# Reading a minibinder's interface with an NfeD-like protein

Our target is an NfeD-like partner-binding family protein from Enterobacteriaceae, or possibly one domain of it: MNTGHSRFKGKEFTLSDDIVNGKGQLLIGDTFWPVETLHNENYPAGTRVIVTDMQGITLKVMTIEDKSENKE

Our starting design is a minibinder of 92 residues: SMLEAIRFYGRQRAKVFDGIAKYESLDNHPELKKRFDDLRAEVERRFDEMLKDPNLTREEFDAFLNDAFERLADVHMDLLELRERDRLAANS

Predicted complex (target, then binder):
Amino acid sequence: MNTGHSRFKGKEFTLSDDIVNGKGQLLIGDTFWPVETLHNENYPAGTRVIVTDMQGITLKVMTIEDKSENKE
Amino acid sequence: SMLEAIRFYGRQRAKVFDGIAKYESLDNHPELKKRFDDLRAEVERRFDEMLKDPNLTREEFDAFLNDAFERLADVHMDLLELRERDRLAANS
């Protein structure tokens, strides 16, 4: 079974805390889940992110800006 | 080490489970509460067993983590959906 299958995959969230050294936490409802960025990136609180995968307990995230849509 | 990994993930799981346990909406939905409570008890028992198991393999540990937390994510998402429905019903 693919371990990356999760109900969080593809969902967007706003960081409530900074990601430091590629690690942080993501507030989902009223509960924090541990997160890591794909390439050890750091992002400030307020950054919009999307969950791309779940590995064990950890959610893998990337910024929405990295997925900018072209209208052409 | 395996023991260090078990202790680390034991702390992380406790935080996530404790956070979800605090939702008032969970108490209002007994079937979901049973799923949550059963999962929590299973995970708690397994972590206690794994701390004492000298023969536990990394593959067994990883498989357990992946299954348990995918199931917890399902519970958490179902809870958030029910909470939103409760909120909308209260405002209708």

Let's walk across the site. The target offers a nonpolar surface built from Phe8, Trp33, Pro34, Met54 and Ile57. Alongside it, the stretch from Ile28 to Thr31 offers backbone groups for hydrogen bonding, while Arg7 and Asp30 supply charges. The binder meets this site with helix 1, the loop that follows it, and helix 3.

Nothing here has been measured: the structures and every effect on binding are a model's predictions. Each mutant is built on the running best, which at first is the starting design.

## The surface around target Ile57 and Trp33

We begin in helix 1 with R13F, which is predicted to bind the target less tightly than the running best. The binder's Arg13 only grazes target Ile57. Phenylalanine settles against it, and binder Phe69 picks up contacts with target Trp33 and Leu59, but binder Gln12 leaves target Pro34. Added nonpolar contact, then, need not improve a design. We keep the arginine.

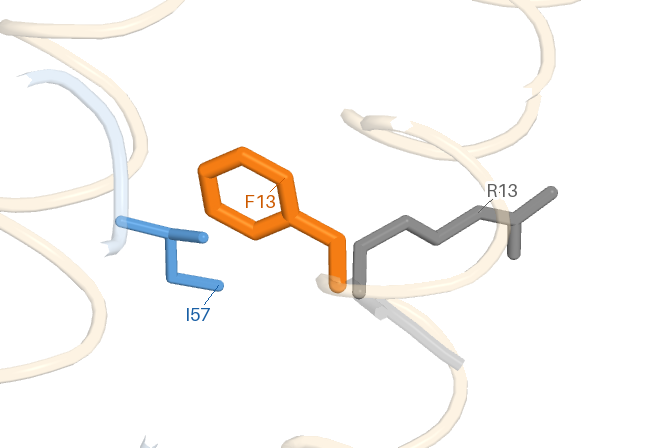
Here is R13F beside target Ile57, with the old side chain in gray, the new one in orange and the target in blue. The close-ups each come from a single predicted structure, whose polar contacts are dashed; some don't hold up in repeat predictions, and the text doesn't count them.

Next comes L72W, in helix 3, and it seems from the prediction that this mutant binds far less strongly than the running best. Both side chains rest on target Trp33. With tryptophan, however, binder Val16 loses target Ile57, and hydrogen bonds from binder Gly19 and Tyr23 to target Thr31 and Ile28 disappear. The larger ring probably props the proteins apart, so leucine stays.

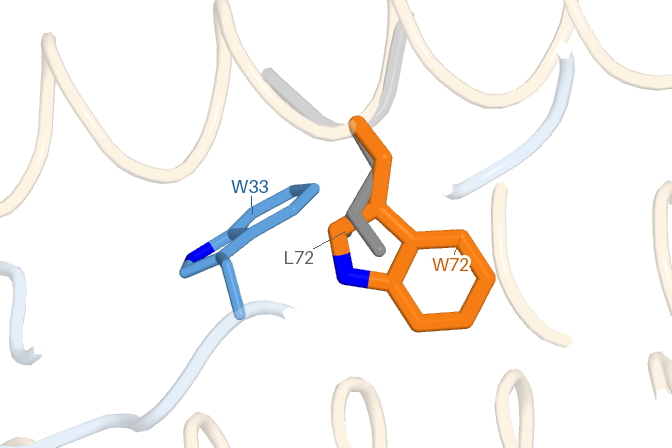
L72W is shown with target Trp33.

## Beside target Phe8 and Thr31

One position along, A73I is expected to bind far less avidly than the running best. The binder's Ala73 tucks its methyl group against target Phe8 and Met54. Isoleucine also reaches target Trp33, but binder His76 comes away from target Phe8. My reading is that there is little room for a branched side chain here, and we keep alanine.

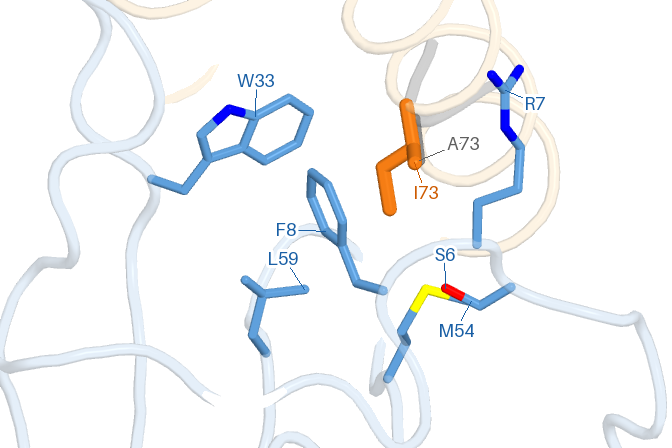
A73I is shown among target residues including Phe8, Trp33 and Met54.

Set I20T, in helix 1, against the running best, and its computed binding is far inferior. The binder's Ile20 lies against target Thr31. With threonine, the binder cannot be placed reliably on the target, so we have no new contacts to inspect. A smaller, more polar side chain may give up packing that positions this helix. Isoleucine stays.

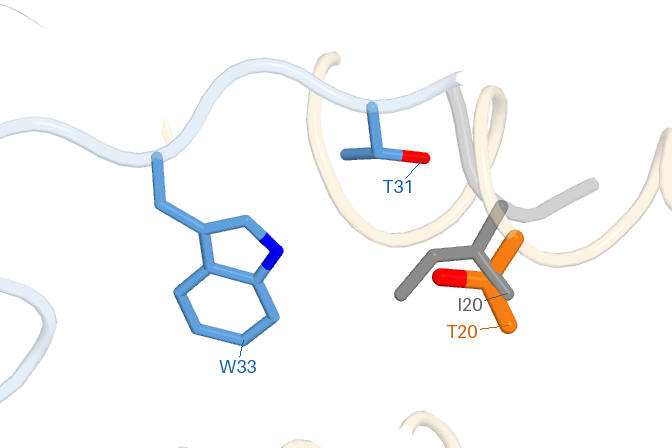
I20T is shown with target Thr31 and Trp33.

Back in helix 3, the double mutant E70H/A73L is predicted to bind less tightly than the running best. Binder position 70 trades target His5 for Met54, while Leu73 adds target Trp33 to alanine's partners. Over in helix 1, Gln12 and Val16 both lose target Ile57, and Gln12 also loses target Pro34. Crowding at position 73 could again be responsible, though this mutant cannot separate the two mutations. Neither is kept.

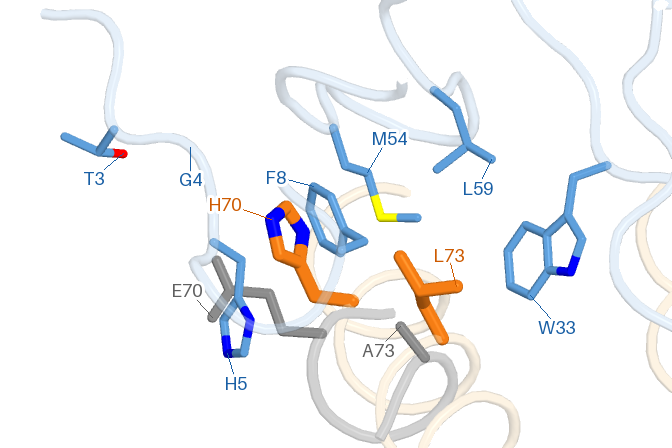
E70H/A73L is shown with target residues including His5, Phe8, Trp33 and Met54.

## Helix 1 and its adjoining loop

With R13W, the modelled binding seems weaker than that of the running best. Tryptophan lies on target Ile57, which arginine hardly reaches, and binder Phe69 again gains target Trp33 and Leu59. This time binder Asn66 loses its hydrogen bond to the backbone of target Gly56. Both aromatic replacements appear to buy local contact at a cost elsewhere, and Arg13 remains.

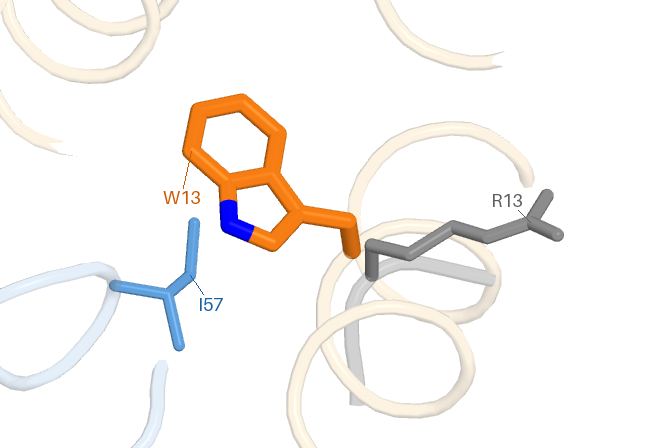
R13W is shown beside target Ile57.

Its neighbour, Q12E, is expected to bind more avidly than the running best. The binder's Gln12 touches target Pro34 and Ile57, whereas glutamate keeps only Pro34. The binder's own Phe8 now meets both, its Phe69 gains target Trp33, and its Tyr9 leaves target Ile57. Glutamate has nearly the shape of glutamine but carries a negative charge. No new salt bridge appears, so the benefit may come from rearranged packing, though the contacts do not settle it. We carry Q12E forward.

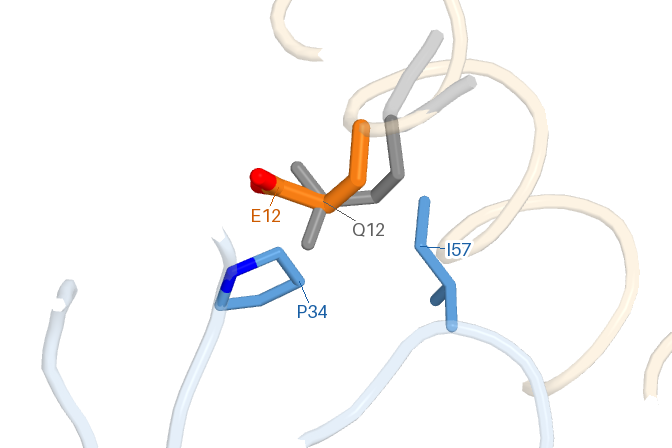
Q12E is shown with target Pro34 and Ile57.

Now set Y9Q/Y23E against this running best, and its computed binding is superior. In helix 1, Tyr9 has no stable partner at this point, while Gln9 hydrogen bonds to the backbone of target Ile57. In the binder's loop, Tyr23 bonds to the backbone of target Ile28 and Asp30; Glu23 bonds to that of Asp30 and Thr31. Binder Arg13 also settles onto target Ile57, and the backbone of binder Ile20 bonds to target Thr31, while binder Phe8 and Glu12 lose their packing.

Notice that Glu23 sits close to the like charge of target Asp30. A carboxylate is a good acceptor for backbone NH groups, and the new hydrogen bonds may outweigh that repulsion. We cannot credit either mutation alone, and both join Q12E in the running best.

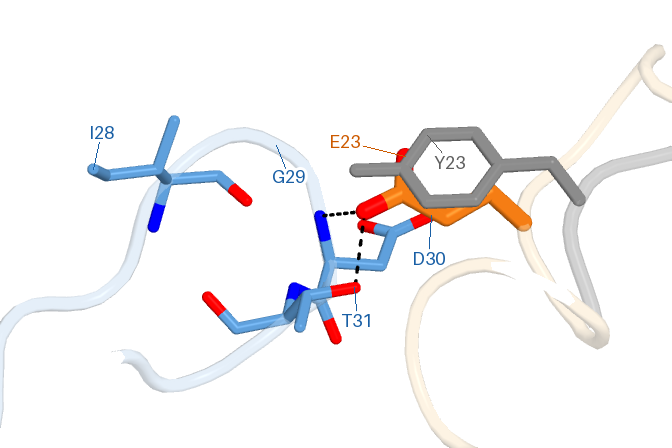
Y23E is shown with target Ile28, Gly29, Asp30 and Thr31.

## Around target Gly56 and Ile57, and out to the rim

In helix 3, F69W is predicted to bind far less tightly than the running best. Either ring covers target Gly56 and Ile57. With tryptophan, though, binder Leu65 loses Gly56 and binder Arg13 loses Ile57, even as binder Glu12 gains it. Glycine lets a flat ring come close to the backbone, and the bulkier indole may spoil that fit for its neighbours. We keep Phe69.

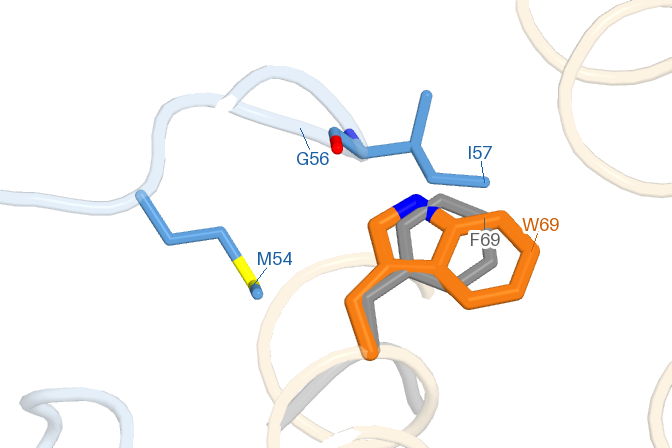
F69W is shown with target Met54, Gly56 and Ile57.

For V16Q/R83K, the prediction suggests far weaker binding than the running best. The binder's Val16 sits against target Trp33 and Ile57, whereas glutamine only skims the strand from Thr31 to Pro34. Binder Gln9, Gly19 and Glu23 all lose hydrogen bonding. Since Lys83 preserves arginine's salt bridge to target Asp30, I suspect the polar amide in valine's nonpolar seat, but that is not isolated here. Both mutations are dropped.

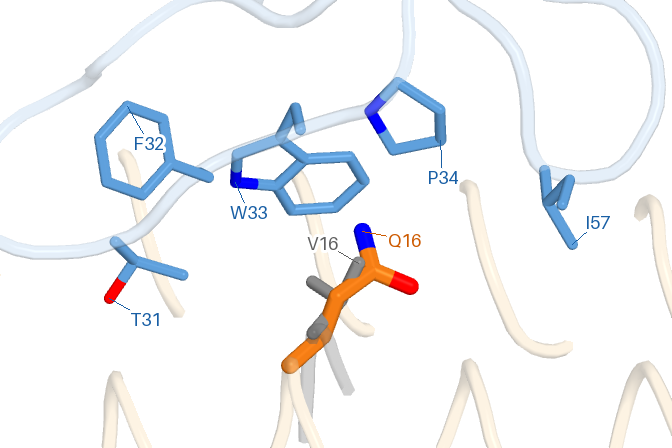
V16Q is shown with target Thr31, Phe32, Trp33, Pro34 and Ile57.

D67E, in helix 3, is expected to bind about as well as the running best. The binder's Asp67 hydrogen bonds to target Asn2, while the longer glutamate finds no lasting partner. That bond, near the end of the target chain, probably contributes little. The running best keeps Asp67.

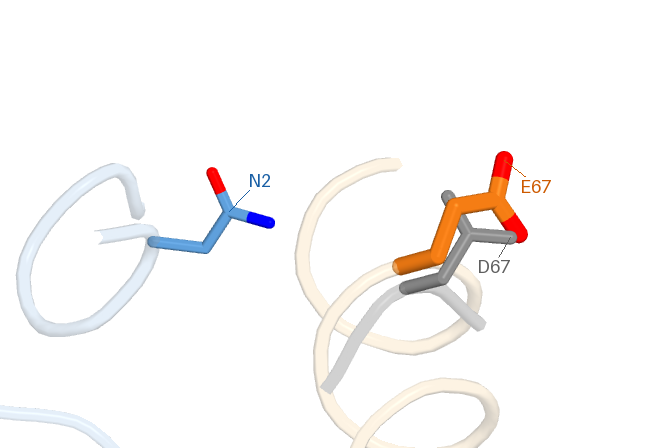
D67E is shown with target Asn2.

When we compare Q9L/L80T with the running best, its modelled binding is far inferior. Leucine's side chain cannot make the hydrogen bond from binder Gln9 to the backbone of target Ile57. In helix 3, Leu80 rests on target Gly29, which the shorter threonine scarcely reaches. Binder Arg13 and Leu65 also lose their contacts with target Ile57 and Gly56. Either mutation could be costly, and we keep neither.

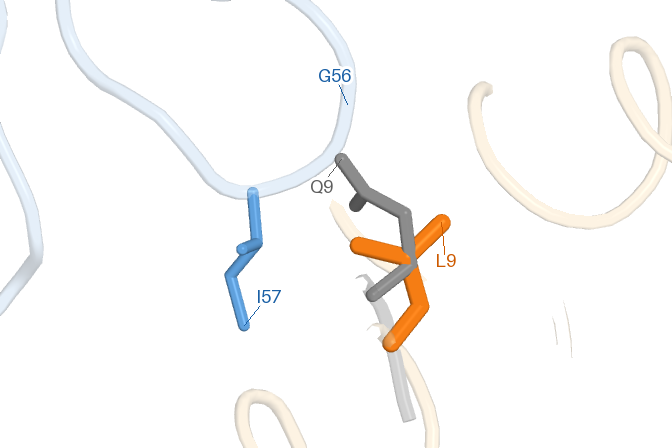
Q9L is shown with target Gly56 and Ile57.

## Between target Phe8, Thr31 and Trp33

H76W/R83Q, both in helix 3, is predicted to bind far less tightly than the running best. The binder's His76 nestles among target Phe8, Ile28, Thr31 and Trp33, hydrogen bonding to Trp33 and the Ile28 backbone. Tryptophan keeps the packing and adds target Gly29, but loses the bond to Trp33. Gln83, being uncharged, gives up the salt bridge to target Asp30. Hydrogen bonds from binder Gly19, Ile20 and Glu23 go as well. Added bulk and lost charge may both matter, and the running best stands.

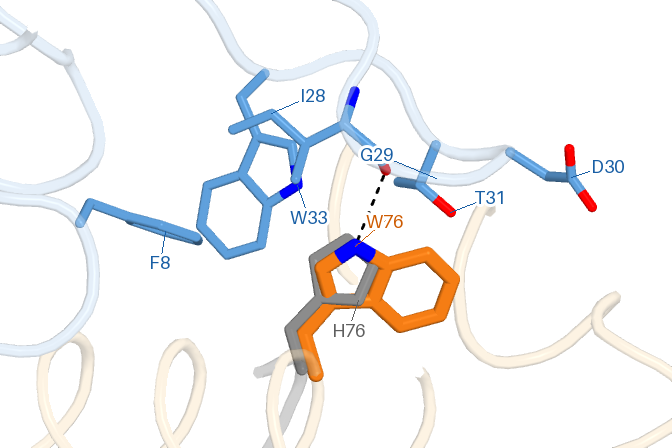
H76W is shown with target residues including Phe8, Ile28, Thr31 and Trp33.

I20S/A73F seems, as modelled, to bind far less strongly than the running best. Serine retains little of binder Ile20's contact with target Thr31. Where binder Ala73 touches only target Phe8, phenylalanine also reaches Lys11, Phe13, Trp33, Met54 and Leu59. Yet binder Gln9, Arg13 and Val16 all lose their hold on target Ile57. This fits the earlier results of shrinking position 20 and enlarging position 73, without telling us which dominates. Neither mutation is kept.

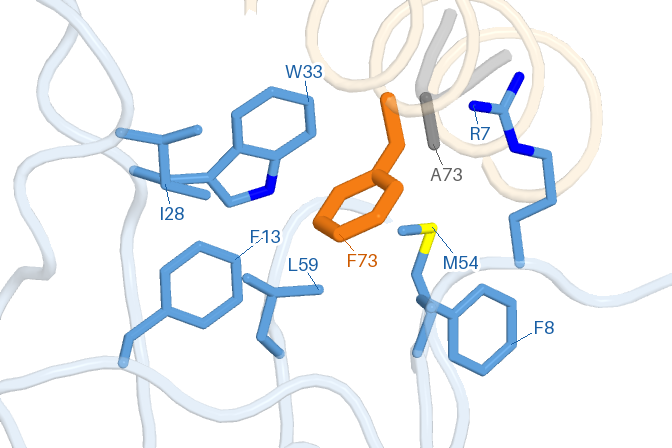
A73F is shown with target residues including Phe8, Phe13, Trp33, Met54 and Leu59.

## The target's N-terminal loop and Ile57

E70H on its own is expected to bind about as well as the running best. The binder's Glu70 touches target Gly4; histidine adds His5, Ser6 and Met54 with no evident benefit, so glutamate stays. This points toward A73L as the likelier problem in the earlier pair, although the surrounding design has since changed.

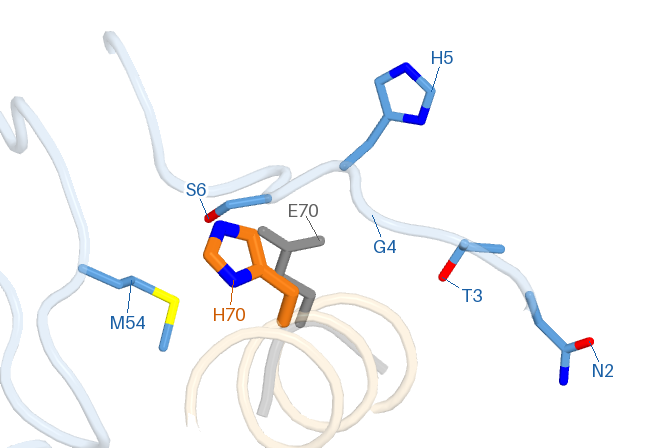
E70H is shown with target residues including Gly4, His5, Ser6 and Met54.

Set R13N against the running best, and its computed binding is far inferior. The binder's Arg13 now lies against target Ile57. Asparagine hardly reaches it, and binder Gln9 loses its hydrogen bond to that residue's backbone. Arginine's long, flexible chain may offer a fit that neither a short amide nor a rigid aromatic ring reproduces. We keep it.

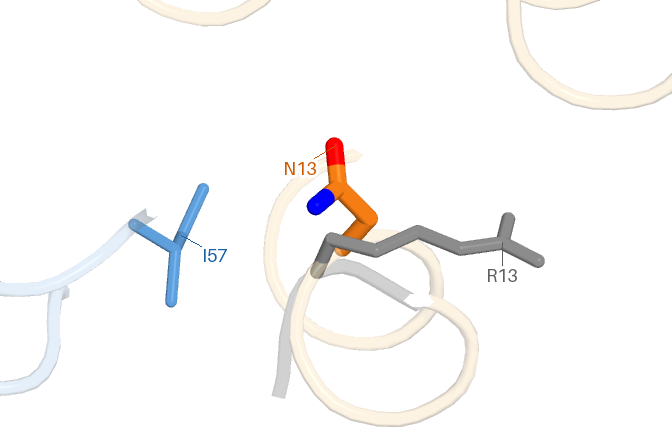
R13N is shown beside target Ile57.

## The whole interface

The best design overall is Y9Q/Q12E/Y23E, predicted to bind far more strongly than the starting design, with a confidently modelled interface.

Here is its sequence: SMLEAIRFQGRERAKVFDGIAKEESLDNHPELKKRFDDLRAEVERRFDEMLKDPNLTREEFDAFLNDAFERLADVHMDLLELRERDRLAANS

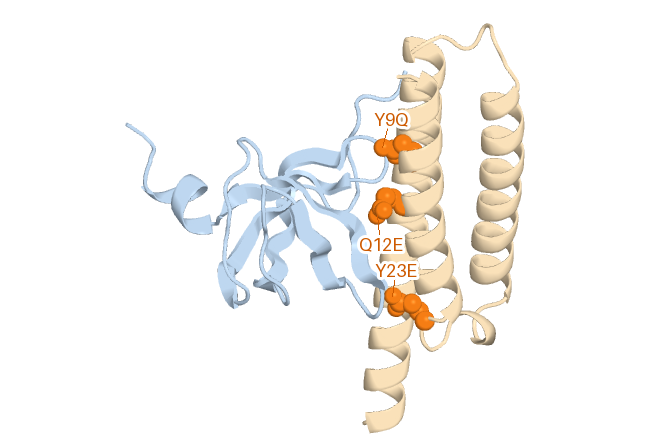
The final complex has the target in pale blue and the binder in pale orange, with the side chains of Y9Q/Q12E/Y23E as orange spheres.

So what does this target want from a binder? At the centre, the predictions favor nonpolar side chains of closely matched size: Val16 and Leu72 on target Trp33, Ile20 on target Thr31, Phe69 over target Gly56 and Ile57, and a small Ala73 against target Phe8. Binder His76 combines packing with hydrogen bonding, and the long Arg13 reaches target Ile57.

Around that centre, they favor Glu12, along with the pair Gln9 and Glu23, which hydrogen bond to the target's backbone. The favored design also keeps Asp74, Asp78 and Glu81 around target Arg7, and Arg83 opposite target Asp30, though no mutant isolates those salt bridges. Binder positions 67 and 70 tolerate the replacements tried.

The predictions advise against extra bulk at binder positions 69, 72 and 73, a small polar residue at 20, and an aromatic ring or short amide at 13. Paired mutations suggest, less firmly, avoiding a polar residue at 16, a larger ring at 76, a shorter side chain at 80 or the loss of hydrogen bonding at 9. Above all, they favor side chains that let both helices sit against the target together.